A glutamine on a helix of the target, a bacterial DUF4286 domain-containing protein, meets three side chains of the starting nanobody at once. Everything said here about structures and binding comes from computation, not measurement.

Target: MATVLFMVKASIPKEKEEAFNRWYDEVHVPMFLQFNGAVSARRYKAILGEDKYQYLAMYELKDEATFQKLMDSDHFKALKADYDAKFGSVSERARVAYVQVFP

Starting nanobody: QLQLVETGGGLVKPGGSLRLSCVVSGFTVSSYVMAWVRQAPGKELEWVSSILSEVGFTYYEDSVKGRFTISTDNAKNTLYLQMSSLKPEDTAVYYCARLGAGPRGMGYWGQGTQVTVSS

This is the structural model for those sequences.
């Protein structure tokens, strides 16, 4: 069954970075992973090239139907609202999603 | 030093009720995703319910919806699981946990409390 990678890039000012990463790792990602059909999550820091966004959260969903349910869910609305309340004024995001085409 | 201490388990007949408590020290219970996780004899761990009190988020596994209620008392830094309409299938060790985000999703866990539902 083809999985989906849901990717959220984020910017954060240097002075907010430590608090942002701690909250993201300890609160935000664990909350995301409570969604039924969320398979895994990993976070990455940019190391090469010019990228407006220093951080990438990469979430794997079990299939495209599950991804669509997430996008329409109160769960995702709550995730966005919490992010916005805590970091929305200082952090920009870009979201993309890819469906697995290989293997 | 972080501590999570579960109490409230015991033997109860089918249809009965129990309330599990987890007293937390070392961090503020309302600020983290807290969970009840159970393991029945010979079975894998099963995530029962989760709460992020600060945000008003709760989650329930389908088999316990309508029967179990997760909550916190933030003044006492305590997590609860109110269980009602208990079934033999609910027999398990119940763990209080602060969930993490690592490859295995493991965080901090208590010692567990035994719940046995039997005639």
């Amino acid at each position: 069954m083809a999985t989906v990678l849901f990717m959220v890039k984020a910017s954060i000012p240097k002075e907010k970075e430590e608090a942002f990463n701690r909250w993201y790792d300890e609160v935000h990602v664990p909350m995301f992973l409570q969604f039924n059909g969320a398979v895994s999550a990993r976070r990455y820091k940019a190391i090469l090239g010019e990228d407006k966004y220093q951080y990438l959260a990469m979430y794997e969903l079990k299939d495209e139907a599950t991804f669509q349910k997430l996008m329409d869910s109160d769960h995702f609305k709550a995730l966005k609202a919490d992010y916005d309340a805590k970091f929305g004024s200082v952090s920009e995001r870009a979201r993309v999603a890819y469906v697995q085409v290989f293997p | 030093q972080l501590q999570l201490v579960e109490t409230g388990g015991g033997l109860v007949k089918p249809g009965g009720s129990l309330r599990l408590s987890c007293v937390v020290s070392g961090f503020t219970v309302s600020s983290y995703v807290m969970a009840w996780v159970r393991q029945a004899p010979g079975k894998e761990l099963e995530w029962v319910s989760s709460i992020l009190s600060e945000v008003g988020f709760t989650y329930y596994e389908d088999s316990v919806k309508g029967r179990f209620t997760i909550s916190t008392d933030n003044a006492k830094n305590t997590l609860y699981l109110q269980m009602s309409s208990l079934k033999p299938e609910d027999t398990a060790v119940y763990y209080c946990a602060r969930l993490g985000a690592g490859p295995r999703g493991m965080g901090y866990w208590g010692q567990g409390t035994q719940v046995t539902v039997s005639s």

Numbering is sequential along each chain and follows no antibody scheme. The glutamine is target Q34, which hydrogen-bonds to binder S50 and touches binder F57 and L99. In CDR1, Y32 rests on target E26 and V27, and V33 on target P30 and M31. CDR2 also reaches target H75, D82 and K86.

## Step 1: positions 33 and 52

With V33→I and L52→T, predicted binding deteriorates sharply. Binder V33 covers target P30 and M31, and binder L52 covers target V27, but the variant cannot be placed reliably. Extra bulk at 33 or polarity at 52 may disturb this hydrophobic patch.

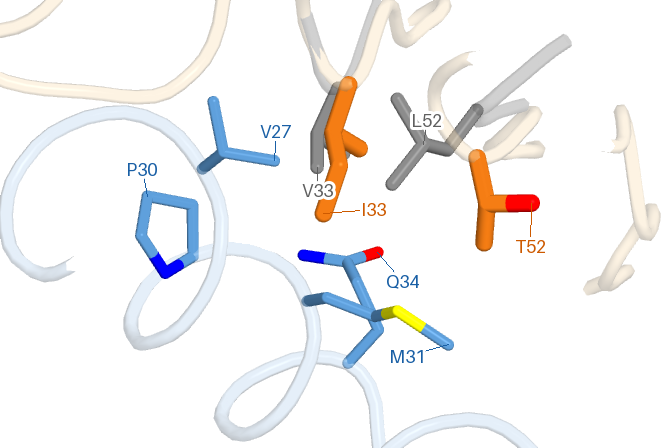
V33→I and L52→T laid onto the earlier pose, with old side chains gray, new ones orange, and target V27, P30, M31 and Q34 blue. Dashes in these pictures mark polar contacts in a single prediction; a bond that most other predictions lack is treated as absent in the text.

## Step 2: positions 31 and 54

Once S31→F and E54→Y are made, binding is expected to decrease. Position 31 still only grazes target V27. The tyrosine trades a salt bridge to target K86 for hydrogen bonds and packing with D82 and K86. Other CDR2 contacts form, but binder L52 leaves target V27, so the losses may outweigh the gains.

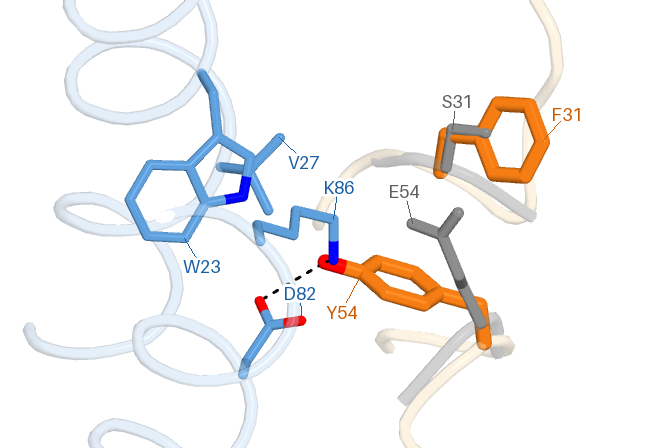
E54→Y and S31→F with target W23, V27, D82 and K86.

## Step 3: positions 57 and 102

In the model, F57→W with G102→E makes the binder stickier, and the pair becomes the running best. Tryptophan offers a broader ring to the same target residues, M31, Q34 and H75, while framework W47 gains a hydrogen bond to target Q34. Binder E102 has no lasting contact, but neither replacement is tested alone.

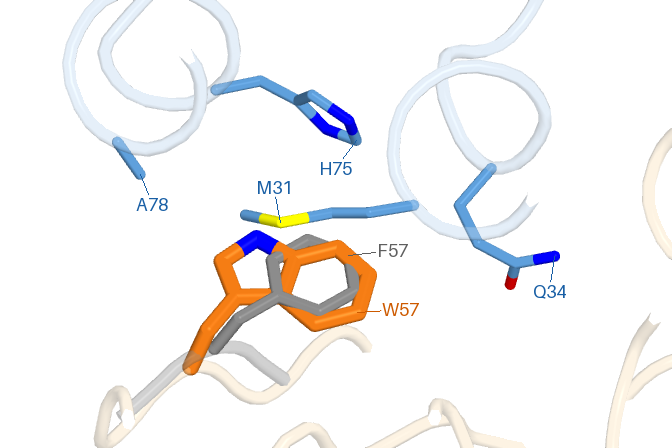
F57→W with target M31, Q34, H75 and A78.

## Step 4: positions 31 and 100

Computed binding with S31→D and G100→T worsens greatly. Position 31 still brushes target V27, while position 100 keeps a faint touch on target P30 and loses one on L33. Such small contact changes don't explain the drop.

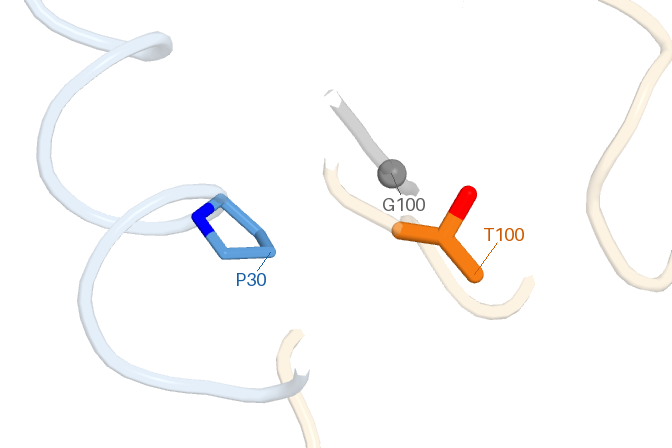
G100→T with target P30.

## Step 5: position 103

Between the running best and the P103→G variant, the better predicted binder is the running best, by far. Neither residue contacts the target consistently here. Swapping rigid proline for flexible glycine may loosen CDR3.

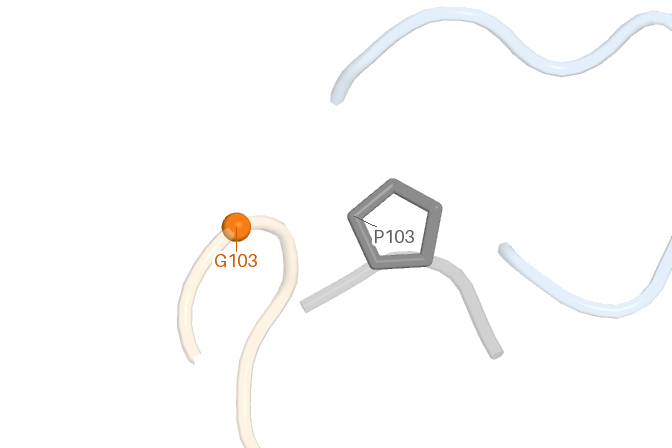
P103→G, with the old binder laid onto the new pose and no target residue close enough to draw.

## Step 6: positions 31 and 99

S31→R with L99→F is expected to lower affinity severely. Arginine, like serine, hardly reaches target V27, and phenylalanine takes over leucine's contact with target Q34. Binder V33 gains target Q34 while binder Y32 loses target V27, possibly because the larger ring shifts the fit.

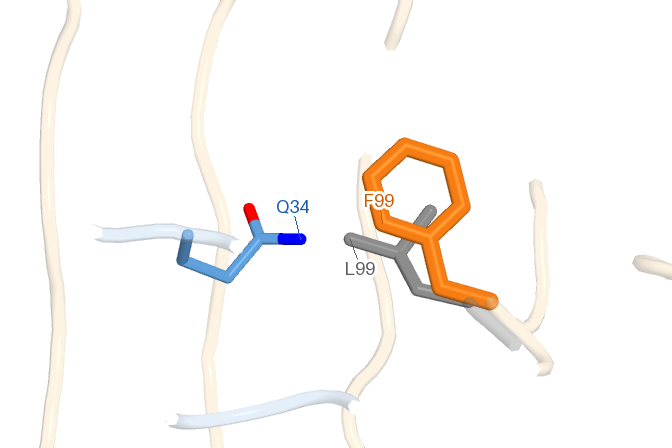
L99→F with target Q34.

## Step 7: position 101

For the A101→D variant, modelled binding deteriorates steeply. Alanine lightly touches target L33, whereas the aspartate variant has no dependable bound position. A charge is plausibly costly beside that leucine, or repelled by nearby target E26.

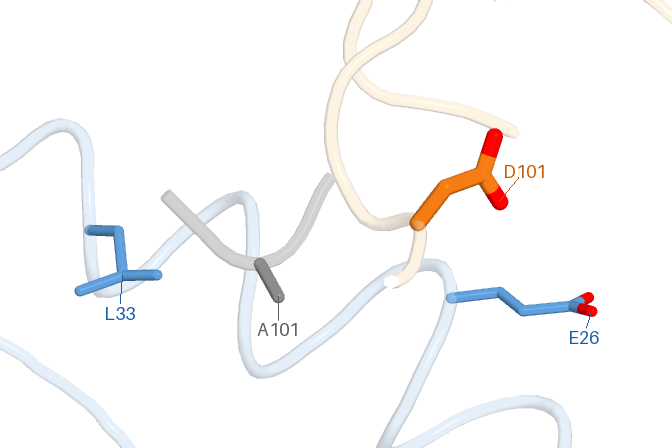
A101→D laid onto the earlier pose, with target E26 and L33.

## Step 8: positions 50 and 54

With S50→Y and E54→L, binding is expected to fall far below the running best. Tyrosine still lies against target Q34, but the hydrogen bonds from binder S50 and W47 disappear. Leucine touches target K86 without a salt bridge, and the contacts of binder Y32, V33 and L52 rearrange. The lost bonds to the glutamine's amide are a likely cost, though not isolated.

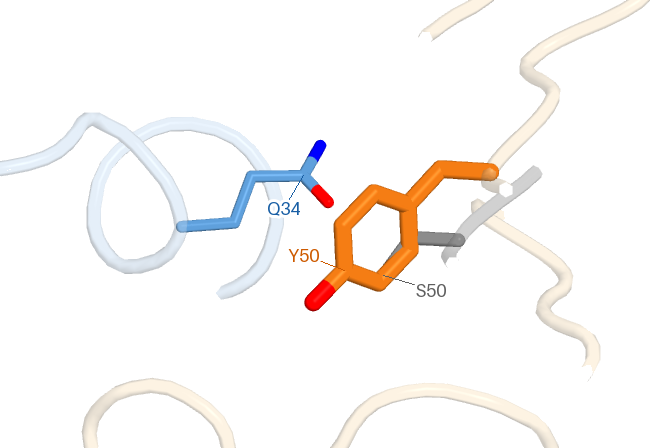
S50→Y with target Q34.

## Step 9: positions 59 and 98

Y59→H with R98→M renders the binder much less sticky in the prediction. Beforehand, binder Y59 leans on target Q34 and binder R98 skims target E26. Afterward, no convincing complex emerges. Lost packing or lost positive charge could be responsible.

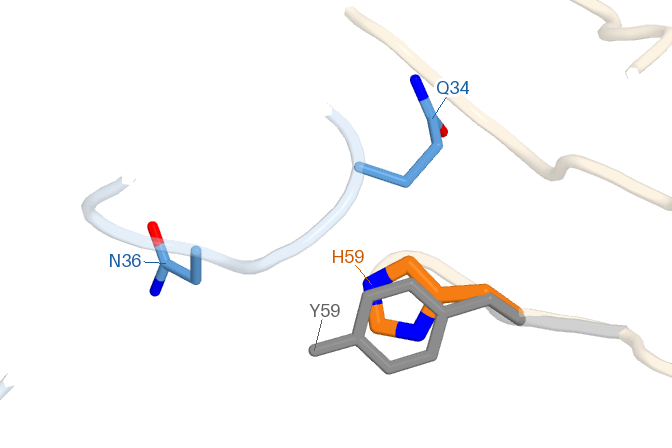
Y59→H laid onto the earlier pose, with target Q34 and N36.

## Step 10: positions 99 and 104

Of the running best and the variant carrying L99→V and R104→K, neither is predicted to bind clearly better, so the running best stays. Valine gives up leucine's packing on target Q34 for glancing contacts with E26, P30 and Q34, suggesting that packing is dispensable. Position 104 stays positive, with no stable contact in either model.

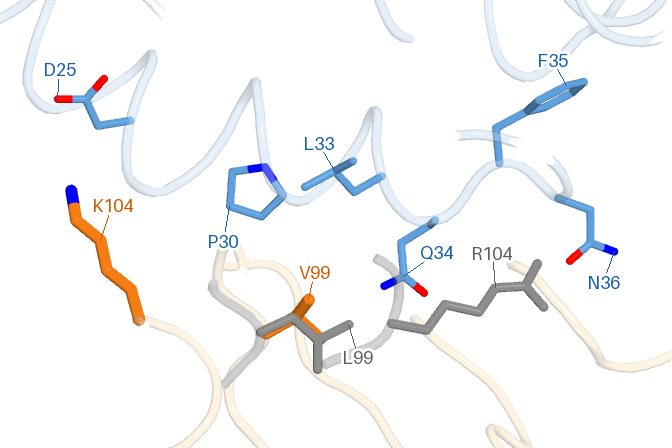
L99→V and R104→K with target D25, P30, L33, Q34, F35 and N36.

## Step 11: positions 54 and 99

E54→S with L99→A is expected to raise affinity, and both are carried forward. Serine gives up the salt bridge to target K86, and alanine only grazes target P30 and Q34. Meanwhile binder V33 moves from target P30 to Q34, binder W57 gains target A78, and binder Y59 gains target H75. Smaller side chains may let these neighbors settle closer.

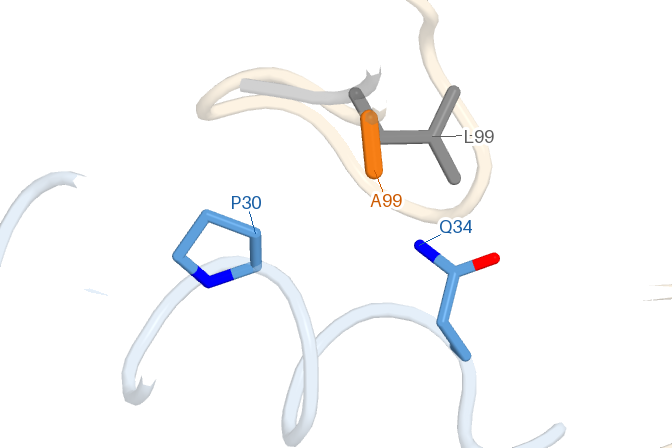
L99→A with target P30 and Q34.

## Step 12: position 52

For L52→F, predicted binding deteriorates badly. Phenylalanine keeps leucine's contact with target V27 and adds M31, while binder Y59 gains a hydrogen bond to target H75. These contacts don't explain the loss, though the ring may fit less comfortably.

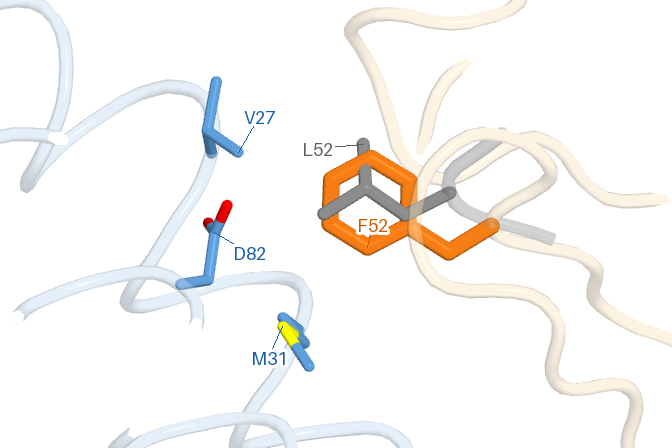
L52→F with target V27, M31 and D82.

## Step 13: positions 52 and 99

Once L52→N and A99→L are introduced, binding is expected to decrease greatly. No reliable placement is found, so the new contacts are unknown. Asparagine puts a polar group where leucine covers target V27, echoing the threonine of step 1, but restored bulk at 99 may contribute.

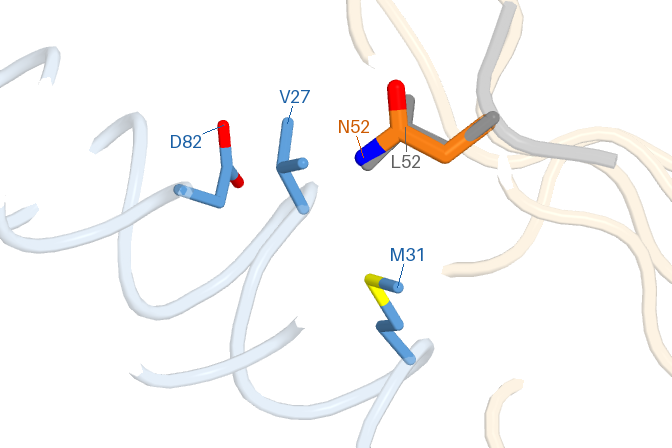
L52→N with target V27, M31 and D82.

## Step 14: positions 32 and 104

Y32→A with R104→A leaves the modelled binder far less sticky. Position 32 loses its packing on target E26 and V27. In the current running best, binder R104 is well engaged: it bonds backbone to backbone with target L33, hydrogen-bonds to the Q34 backbone, and lies against Q34 and N36. Alanine merely brushes L33 and Q34, and binder P103 loses target V39. Either truncation could be costly.

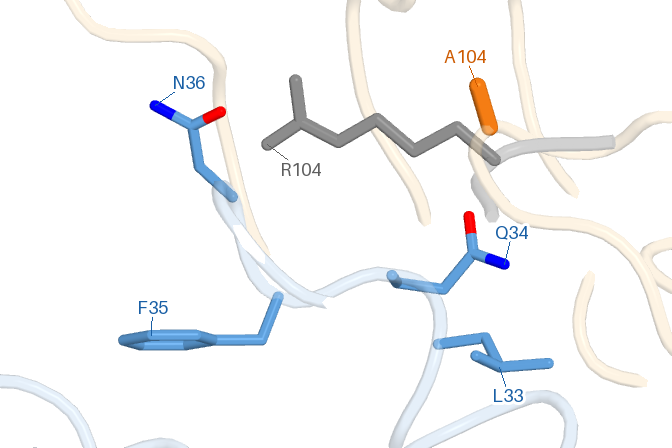
R104→A with target L33, Q34, F35 and N36.

## Step 15: position 104

Predicted binding with R104→G worsens sharply. The arginine's whole network shrinks to a faint contact with target L33. With binder Y32 intact, this shows that position 104 matters by itself. Since lysine is tolerated in step 10, length or positive charge may be what counts.

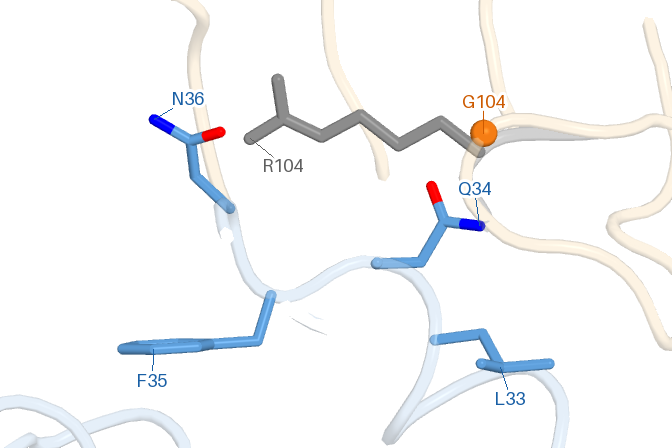
R104→G with target L33, Q34, F35 and N36.

## Step 16: position 103

Between the running best and the P103→V variant, the better computed binder is the running best. Proline sits against target L33, A38 and V39, while valine keeps only the latter two. Together with the glycine result, this suggests that proline's ring helps shape the loop.

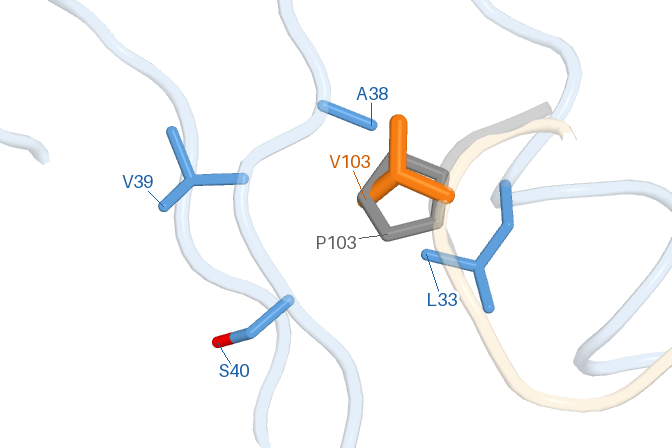
P103→V with target L33, A38, V39 and S40.

## Step 17: position 31

S31→V is expected to raise affinity, and it is kept. Valine is more hydrophobic than serine, but both scarcely touch target V27, so the contacts leave this gain unexplained.

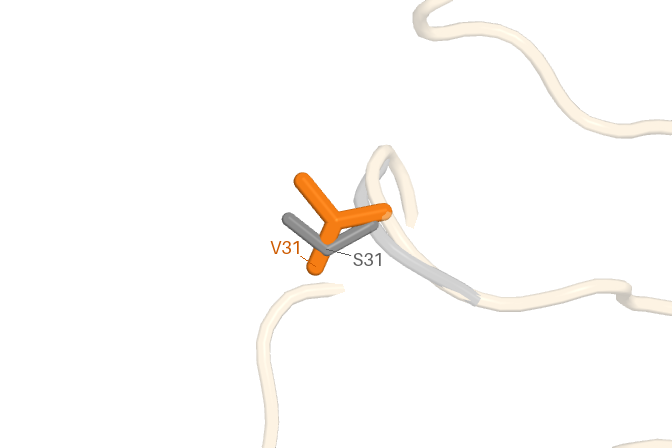
S31→V, with no target residue close enough to draw.

## What this target wants

The best design overall carries S31→V, E54→S, F57→W, L99→A and G102→E. It is predicted to bind far better than the start, with a confidently modelled interface.

Final nanobody: QLQLVETGGGLVKPGGSLRLSCVVSGFTVSVYVMAWVRQAPGKELEWVSSILSSVGWTYYEDSVKGRFTISTDNAKNTLYLQMSSLKPEDTAVYYCARAGAEPRGMGYWGQGTQVTVSS

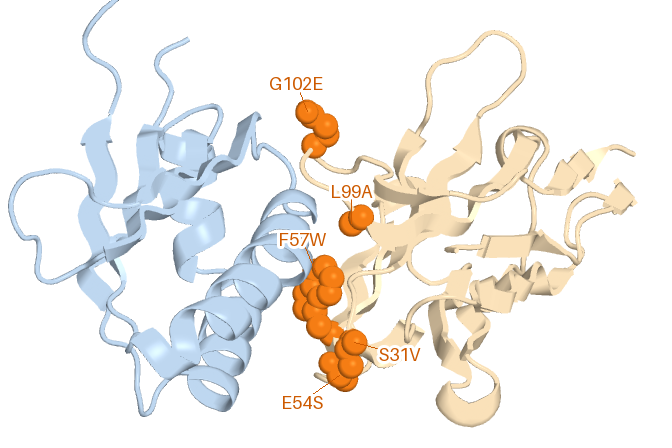
The final complex, with the target pale blue, the binder pale orange and side chains that differ from the start as orange spheres.

The predictions favor a binder that surrounds target Q34, with hydrogen bonds from W47 and a small, polar S50, and aromatic packing from W57 and Y59, both of which also reach target H75. Alongside, binder Y32, V33 and L52 cover target E26, V27, P30 and M31, with a medium aliphatic side chain apparently best at 52. In CDR3, they favor proline at 103 and a long, positive residue at 104, facing the target stretch from L33 to V39. Small residues at binder 54 and 99 are favored as a pair, and valine at 31.

The models argue against aspartate at binder 101, phenylalanine at 52, glycine at 103 or 104, and valine at 103. Less certainly, because the replacements come paired, they also disfavor polar residues at 52 and aromatic rings at 50 or 99. Extra contacts alone are a poor guide: predicted binding can fall as they accumulate, and rise even as a salt bridge is lost.